The surface this binder covers lies near the target's C-terminus, where a short helix and its flanking loops display tryptophan, tyrosine, methionine and isoleucine among acidic side chains. The target is an RNA polymerase sigma-70 region 4 domain-containing protein from Paenibacillus, and the binder is a 66-residue helical minibinder.

Target sequence: MNKDKVIEYLENFNSYQYAVNSIADERGGPLMPINMVSDRRVLPANRWDHRRYTLVVTMVKGAIDTVLSDDERSVIMQKYIDRNKKALHEIARYLHRDRGTISKWHTEALKKLCKALEPLDVEYTDIENIDYMWDPNWEYSEPA

Starting binder: SDRLTAEERAQARRQMRKILRYFGHPSDNTAAIREGEALIRVPPKTRAELEAVKADFKDVLRRLQQ

The two are predicted to dock like this:
């Protein structure tokens, strides 16, 4: 997965988690009681189903929890996931570290996540708009 | 004019396999995969038949993505 896409997934992670909790899966209704989920909440604009949101949330959370060092995870959580999101200089102040160290941890974390999230490069396709796939020159890479 | 050449039929078949492979592997052995493979085995003879097969193939792909 490219770096910009990783950042998009990180920035929207809480919205994806909200979609997992709010959209009915194939086997039943919402996982949370309706009175705990605001019917006025704006779901993500992505045209994913519950299955795709669940996969993305599971993969991103799993990568953060298992692939990153503790320092790298702390930077990612504070910048993108926690309620009170922080810029890198604020994280450096909070952890009592120089900003160059925080920037290095952030860069290394994104590099690790780019590799770990490669299975998510198989994007959800709008089936109504696949005419380009009939072009003999259309190419894709099979997952390893 | 309506009949597909042998080359056009072979290209349509290759393209259908490429697209089906993008959405799912034959080893998954799902009903949708089997239906997609069945459409590939009997390539259309005319352009009208090709468009009808493309519509049926979209239904298969939609099921694979859900």
């Amino acid at each position: 997965m490219n770096k910009d896409k990783v950042i998009e997934y990180l920035e929207n992670f809480n919205s994806y988690q909200y979609a997992v909790n709010s959209i009915a899966d194939e086997r039943g209704g919402p996982l949370m009681p309706i009175n705990m989920v605001s019917d006025r909440r704006v779901l993500p604009a992505n045209r994913w189903d519950h299955r795709r949101y669940t996969l993305v949330v599971t993969m991103v959370k799993g990568a953060i929890d298992t692939v990153l060092s503790d320092d790298e995870r702390s930077v990612i959580m504070q910048k993108y996931i926690d309620r009170n999101k922080k810029a890198l200089h604020e994280i450096a102040r909070y952890l009592h570290r120089d900003r160059g160290t925080i920037s290095k941890w952030h860069t290394e974390a994104l590099k690790k996540l780019c590799k770990a999230l490669e299975p998510l490069d198989v994007e959800y396709t709008d089936i109504e708009n696949i005419d380009y796939m009939w072009d003999p020159n259309w190419e894709y890479s099979e997952p390893a | 004019s309506d009949r597909l050449t042998a080359e056009e039929r072979a290209q349509a078949r290759r393209q259908m396999r490429k697209i089906l492979r993008y959405f799912g592997h034959p080893s998954d052995n799902t009903a949708a995969i089997r239906e997609g493979e069945a459409l590939i085995r009997v390539p259309p003879k005319t352009r009208a038949e090709l468009e009808a097969v493309k519509a049926d193939f979209k239904d298969v792909l939609r099921r694979l993505q859900q």

Every structure and outcome here was computed by a predictive model, and none was measured. At the start, the binder's first helix lay along the target's stretch from Met133 to Glu142, while its third helix covered Tyr124 to Trp134. Each candidate carried binder mutations and was compared with the current lead, initially this starting design.

The first candidate was Arg21→Lys, replacing an arginine that lay against the target's Glu142 and formed a salt bridge with it. By the model, it was about as likely to bind as the current lead. Lysine kept the salt bridge, suggesting that either positive side chain could serve, though some backbone hydrogen bonds nearby disappeared.

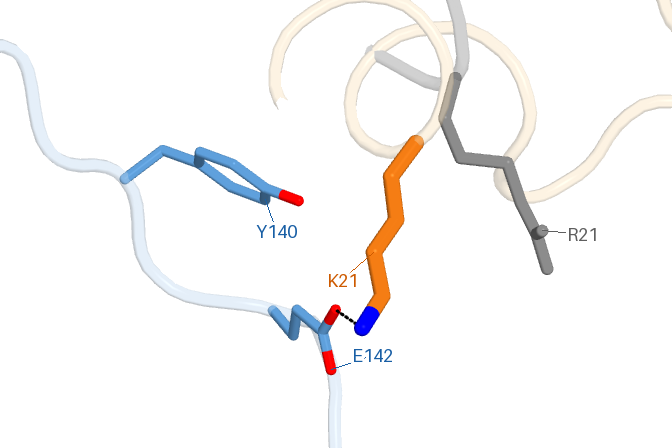
Arg21→Lys beside Tyr140 and Glu142, with the old side chain gray, the new one orange and target residues blue. The close-ups each come from a single predicted structure, whose polar contacts are dashed; the description keeps to bonds found in a majority of the models.

Lys18→Trp changed a residue that hydrogen-bonded to the backbone of the target's Pro136 and Trp138, packed against Trp138 and Tyr140, and paired with Glu139. The model judged this candidate less likely to bind and could not place it reliably. Tryptophan probably could not replace lysine's combination of a slender stem and a charged, hydrogen-bonding tip.

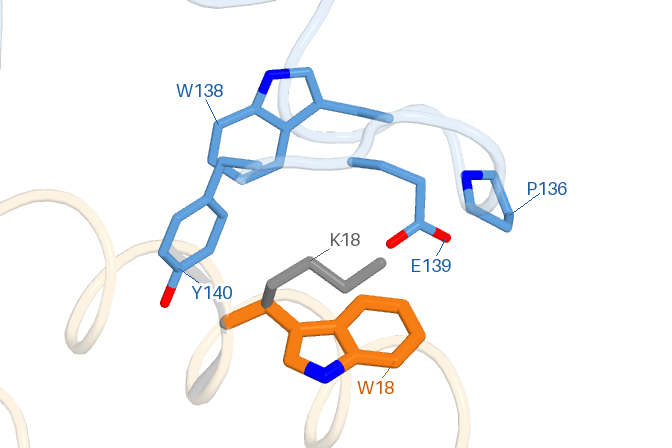
Lys18→Trp laid onto the earlier pose, with the target's Pro136, Trp138, Glu139 and Tyr140.

Next came Tyr22→Leu, Phe57→Glu and Arg62→Val together. On the target, Tyr22 had touched Met133, Trp138 and Tyr140, Phe57 had touched Trp134, and Arg62 had touched Ile127. Binding became far less likely in the model, and the pose was uncertain. Losing two aromatic rings and adding a charge beside a hydrophobic patch are plausible causes, but the effects cannot be separated.

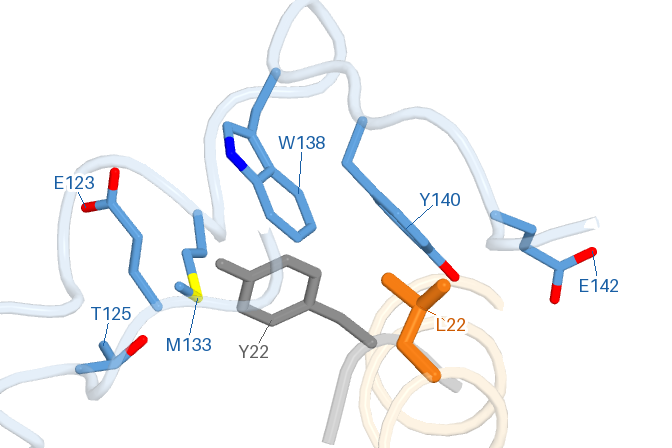
Tyr22→Leu laid onto the earlier pose, near the target's Met133, Trp138 and Tyr140.

Pro26→Arg, Asp28→Gly and Lys45→Phe altered the end of the first helix and two loop positions, none in steady contact with the target. The predicted likelihood of binding hardly moved. Arg26 only grazed the target's Glu123 and Pro143, the other two stayed out of contact, and contacts with its Tyr140 were reshuffled.

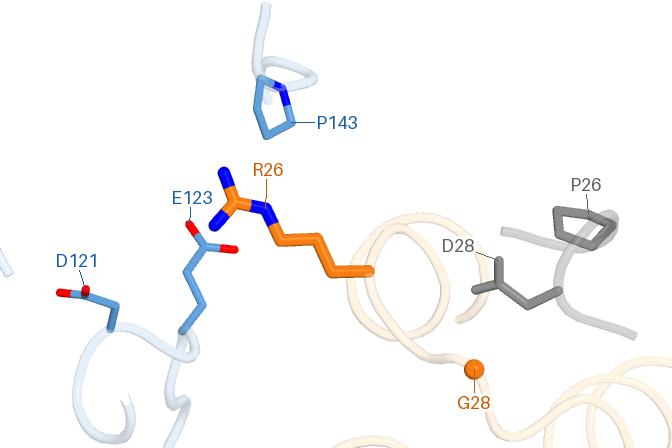
Pro26→Arg and Asp28→Gly near the target's Asp121, Glu123 and Pro143, with the old binder laid onto the new pose.

Another candidate paired Arg21→Trp, at the salt bridge to the target's Glu142, with Lys54→Arg, where lysine rested on the target's Trp134. It was less likely to bind, by the model, and had no dependable pose. A bulky ring may fit poorly at position 21, though Arg54 could equally be responsible.

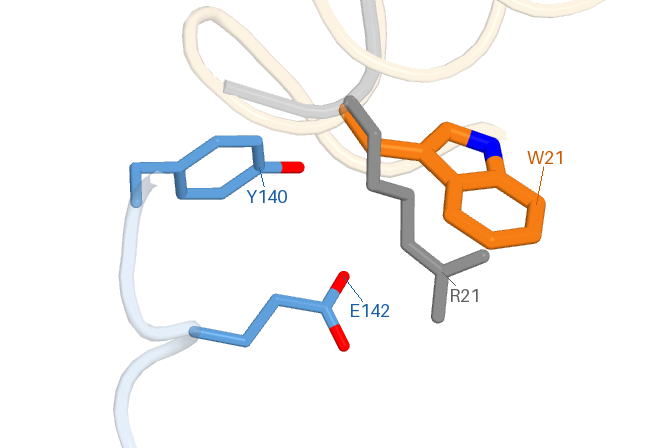
Arg21→Trp laid onto the earlier pose, beside the target's Tyr140 and Glu142.

Lys54→Ile and Lys58→Arg replaced third-helix lysines, the former lying on the target's Trp134 and the latter on its Ile127 and Ile130. The model rated binding less likely and left the placement unresolved. Lysine's flexible carbon chain may suit these hydrophobic edges, but neither mutation was tested alone.

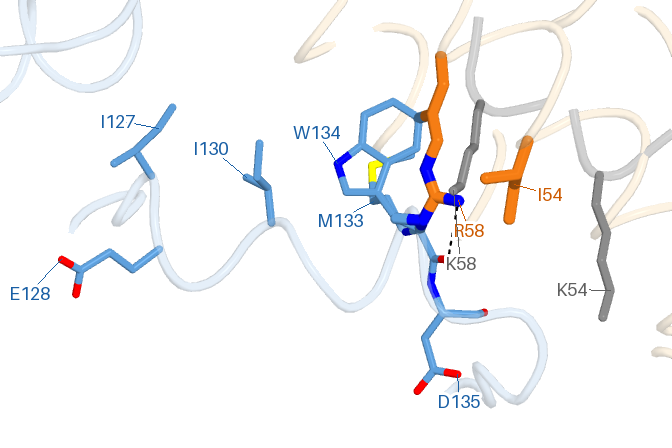
Lys58→Arg and Lys54→Ile with the target's Ile127, Glu128, Ile130 and Trp134.

His25→Met and Pro26→Arg changed neighbors at the end of the first helix that had no lasting target contacts. This candidate was more likely to bind, by the model, and became the current lead. Met25 packed against the target's Tyr140, Glu142 and Pro143, and Arg26 formed a salt bridge with its Glu123. Extending the interface apparently outweighed the loss of some backbone hydrogen bonds. Arg26 had appeared before without a gain, hinting that Met25 mattered, although the accompanying mutations differed.

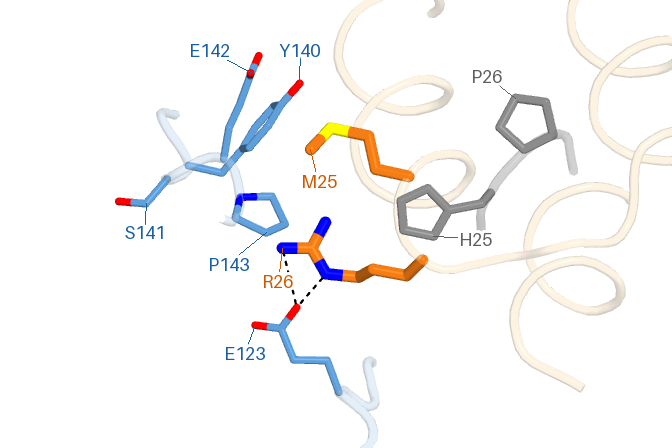
His25→Met and Pro26→Arg with the target's Glu123, Tyr140, Glu142 and Pro143.

Leu61→Glu concerned a third-helix residue that only brushed the target's Ile127 and Ile130. The predicted chance of binding fell sharply, and no reliable pose emerged. Such light contact hardly explains the drop, but a carboxylate may be costly beside those isoleucines, or leucine may support the binder's own fold.

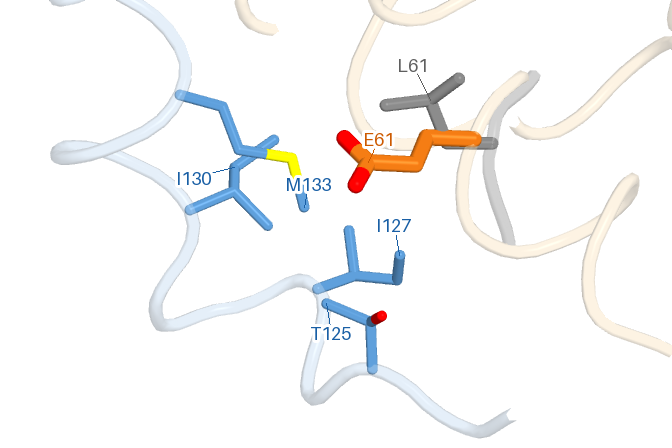
Leu61→Glu laid onto the earlier pose, near the target's Ile127, Ile130 and Met133.

Arg21→Lys was then tried on the current lead, where arginine still paired with the target's Glu142. Again the model found binding about equally likely. The salt bridge survived, consistent with the two residues being interchangeable here.

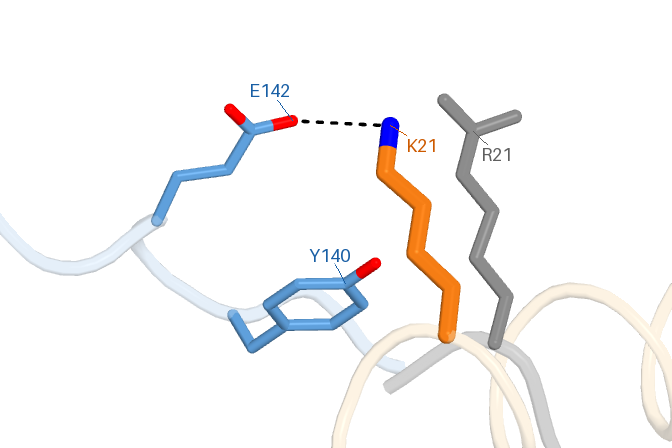
Arg21→Lys beside the target's Tyr140 and Glu142.

Lys18→Asn came with Phe57→Trp. The lysine had engaged the target's Trp138, Glu139 and Tyr140, and the phenylalanine its Trp134. The pair was far less likely to bind, by the model, which found no trustworthy placement. Asparagine lacks lysine's reach and charge, and the larger ring at 57 may have added crowding.

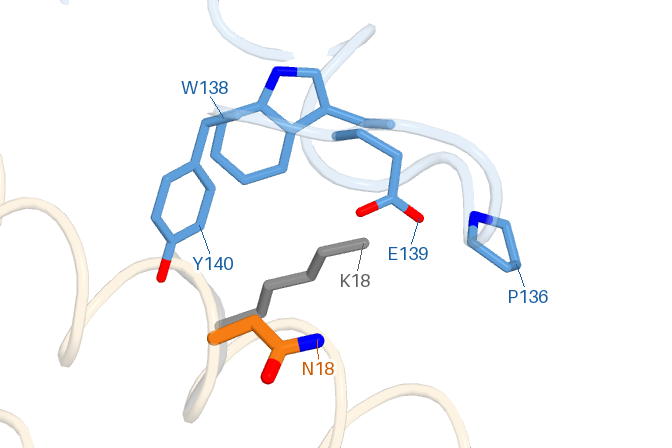
Lys18→Asn laid onto the earlier pose, with the target's Trp138, Glu139 and Tyr140.

Thr30→Ser removed a methyl group from a second-helix residue with no steady target contact. The modelled prospect of binding was essentially unchanged. Serine made no steady contact either, so the current lead stayed.

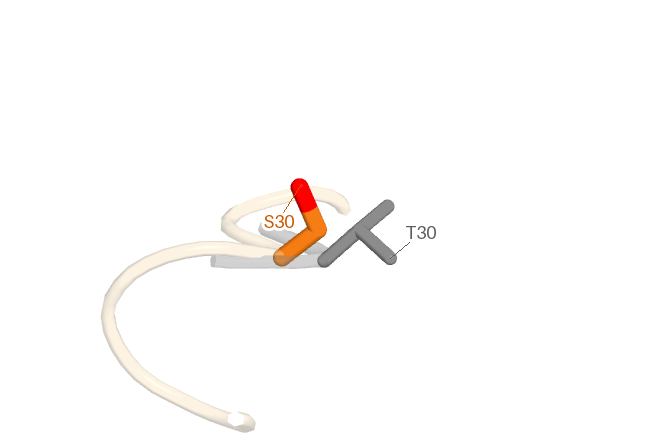
Thr30→Ser, with no target residue close enough to be drawn.

Lys18→Tyr and Phe23→Leu changed the lysine at the target's Trp138–Tyr140 loop and a ring that sat against its Thr125, Ile127 and Met133. According to the model, this candidate was much less likely to bind, with an uncertain pose. Tyrosine cannot form the salt bridge, and leucine may cover the hydrophobic patch less fully; either could have contributed.

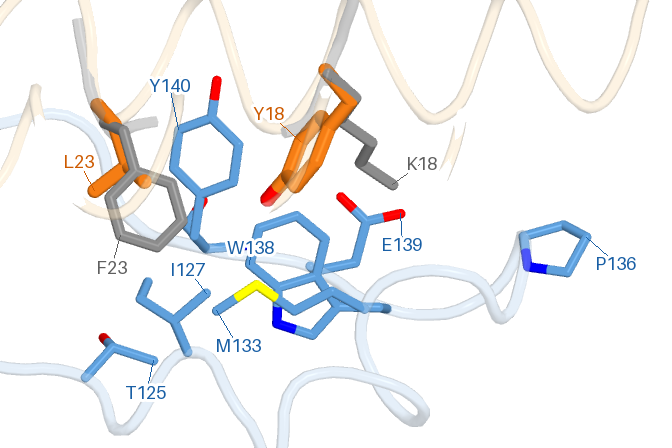
Lys18→Tyr and Phe23→Leu laid onto the earlier pose, with the target's Thr125, Ile127, Met133, Trp138 and Glu139.

Lys18→Leu and Phe57→His revisited the binder's contacts with that same target loop and with Trp134, respectively. Predicted binding was far less likely, and the complex could not be confidently arranged. Every replacement for Lys18 had removed its charge and fared worse, which suggests the charge matters, though only tryptophan was tested alone.

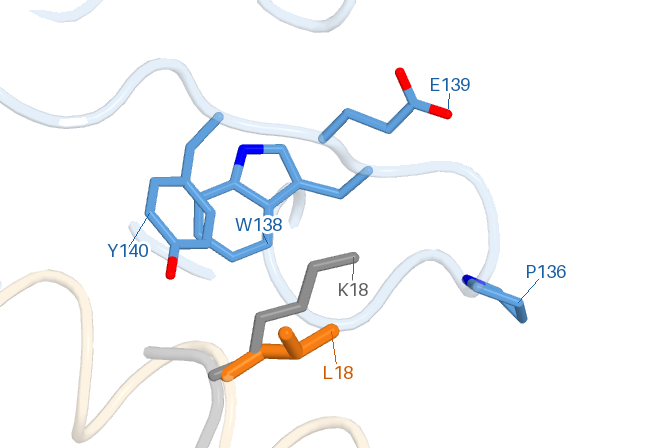
Lys18→Leu with the target's Pro136, Trp138, Glu139 and Tyr140.

Arg62→Lys replaced a side chain that lay on the target's Ile127 and now also paired with its Glu128. The model saw no real difference in the likelihood of binding. Lysine preserved both interactions, presumably because it too is long and positive, and the binder's Lys58 also reached Glu128. The mutation was not kept.

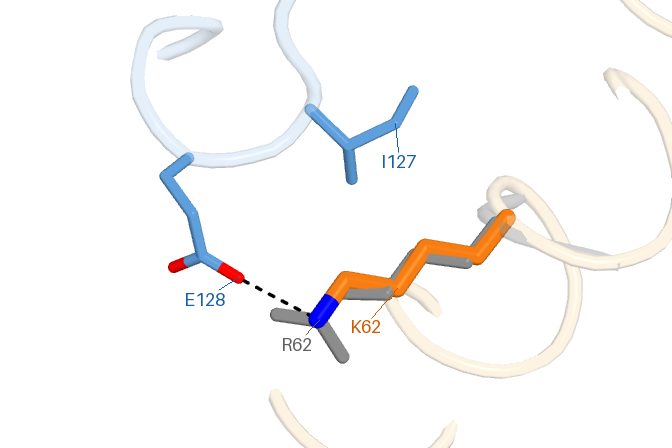
Arg62→Lys beside the target's Ile127 and Glu128.

Arg21→Thr put a short, neutral residue in place of the arginine paired with the target's Glu142. By the model, this candidate was far more likely to bind, and it became the current lead. Thr21 packed against the target's Tyr140, while the binder's Leu20 reached Trp48 and its Tyr22 hydrogen-bonded to Thr125. The salt bridges to Glu142 and Glu123 were both lost. The smaller side chain may have let the helix settle differently, so that new packing outweighed those exposed charge pairs.

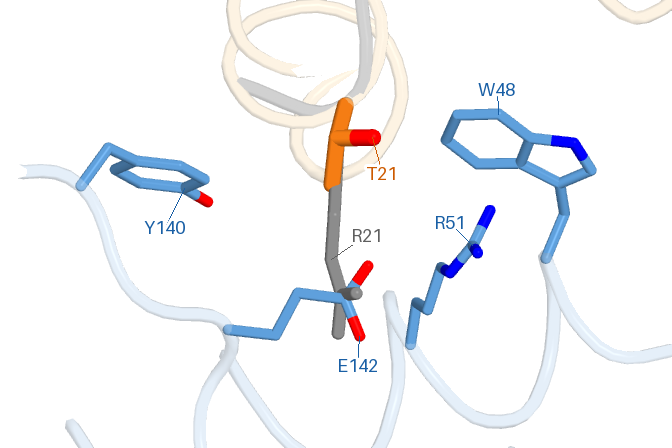
Arg21→Thr with the target's Trp48, Arg51, Tyr140 and Glu142, with the old binder laid onto the new pose.

Met16→Ile was combined with Gln65→Asn. Met16 had rested on the target's Trp134, and Gln65 had hydrogen-bonded to the backbone of its Val122 and Thr125. The model put binding as far less likely and gave no firm pose. Asparagine may be too short to reach that backbone, or branched isoleucine may fit poorly against the tryptophan.

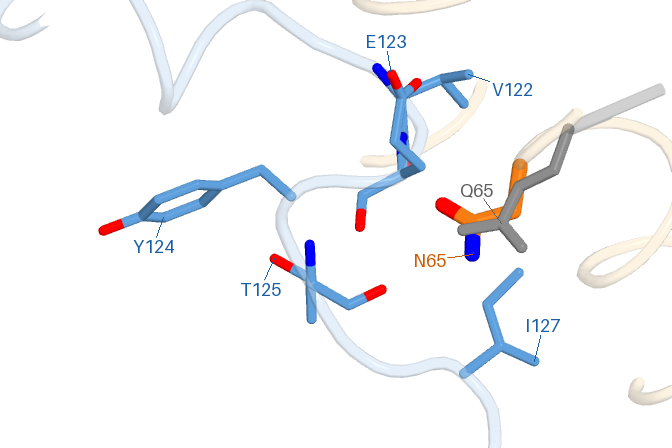
Gln65→Asn laid onto the earlier pose, beside the target's Val122 to Thr125 and Ile127.

Thr21→Lys, Asp28→Leu and Thr30→Ser came together. Thr21 had packed on the target's Tyr140, Asp28 had grazed its Arg52, and Thr30 had no steady partner. This candidate was more likely to bind, by the model, and became the current lead. Leu28 nestled among the target's Tyr9, Tyr16, Arg52, Tyr53 and Val56, while Ser30 hydrogen-bonded to its Asp49, Tyr53 and Leu43 backbone. Lys21 touched the target's Trp48 and restored the Glu142 salt bridge, though the recent contacts of the binder's Leu20 with Trp48 and Tyr22 with Thr125 disappeared.

Leucine in a largely hydrophobic pocket is an appealing explanation, since Lys21 and Ser30 had each made no difference earlier. However, the surroundings had changed and Leu28 was never isolated, so the credit belongs to the combination.

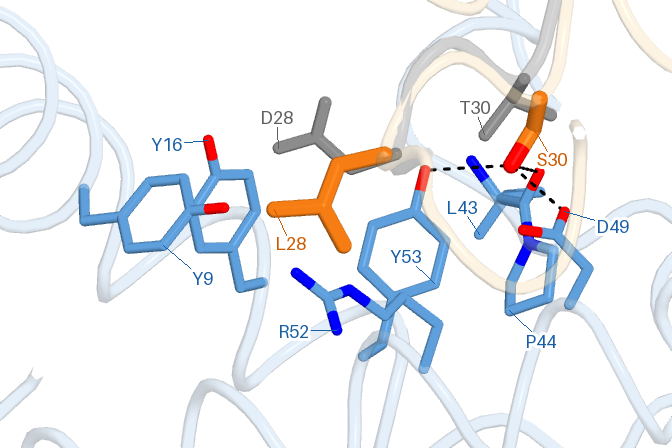
Asp28→Leu and Thr30→Ser with the target's Tyr9, Tyr16, Leu43, Asp49, Arg52 and Tyr53, with the old binder laid onto the new pose.

That candidate was the best overall, carrying Arg21→Lys, His25→Met, Pro26→Arg, Asp28→Leu and Thr30→Ser. The model placed it confidently and rated it far more likely to bind than the starting design. Its second helix also met the target's loop region, with Ile33 and Arg34 against Ala45 and Glu37 hydrogen-bonded to Asn46.

Final binder: SDRLTAEERAQARRQMRKILKYFGMRSLNSAAIREGEALIRVPPKTRAELEAVKADFKDVLRRLQQ

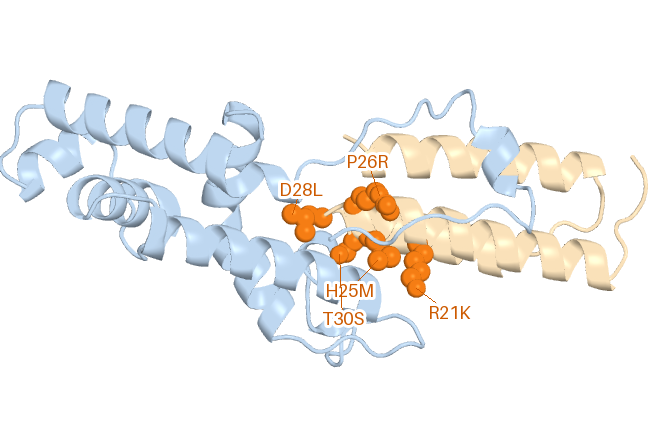
The whole final complex, with the target pale blue, the binder pale orange and side chains that differ from the start as orange spheres.

For this target, the predictions favor hydrophobic coverage of Ile127, Met133, Trp134 and Trp138, supplied by the binder's Met16, Ile19, Tyr22, Phe23 and Leu61. They favor lysine at 18 for the target's Glu139, glutamines at 15 and 65 to reach its backbone, and long positive side chains at 54, 58 and 62, though much of this rests on contacts or combined mutations. The best design extended that core with methionine at 25, arginine at 26, leucine at 28 for the pocket around the target's Tyr53, and a small hydroxyl-bearing residue at 30. Position 21 accepted threonine or a flexible positive residue, depending on context. The predictions argue against tryptophan at 18 and glutamate at 61 and, less directly, against any other neutral residue at 18, shrinking the rings at 22 and 23, replacing Phe57 or shortening Gln65.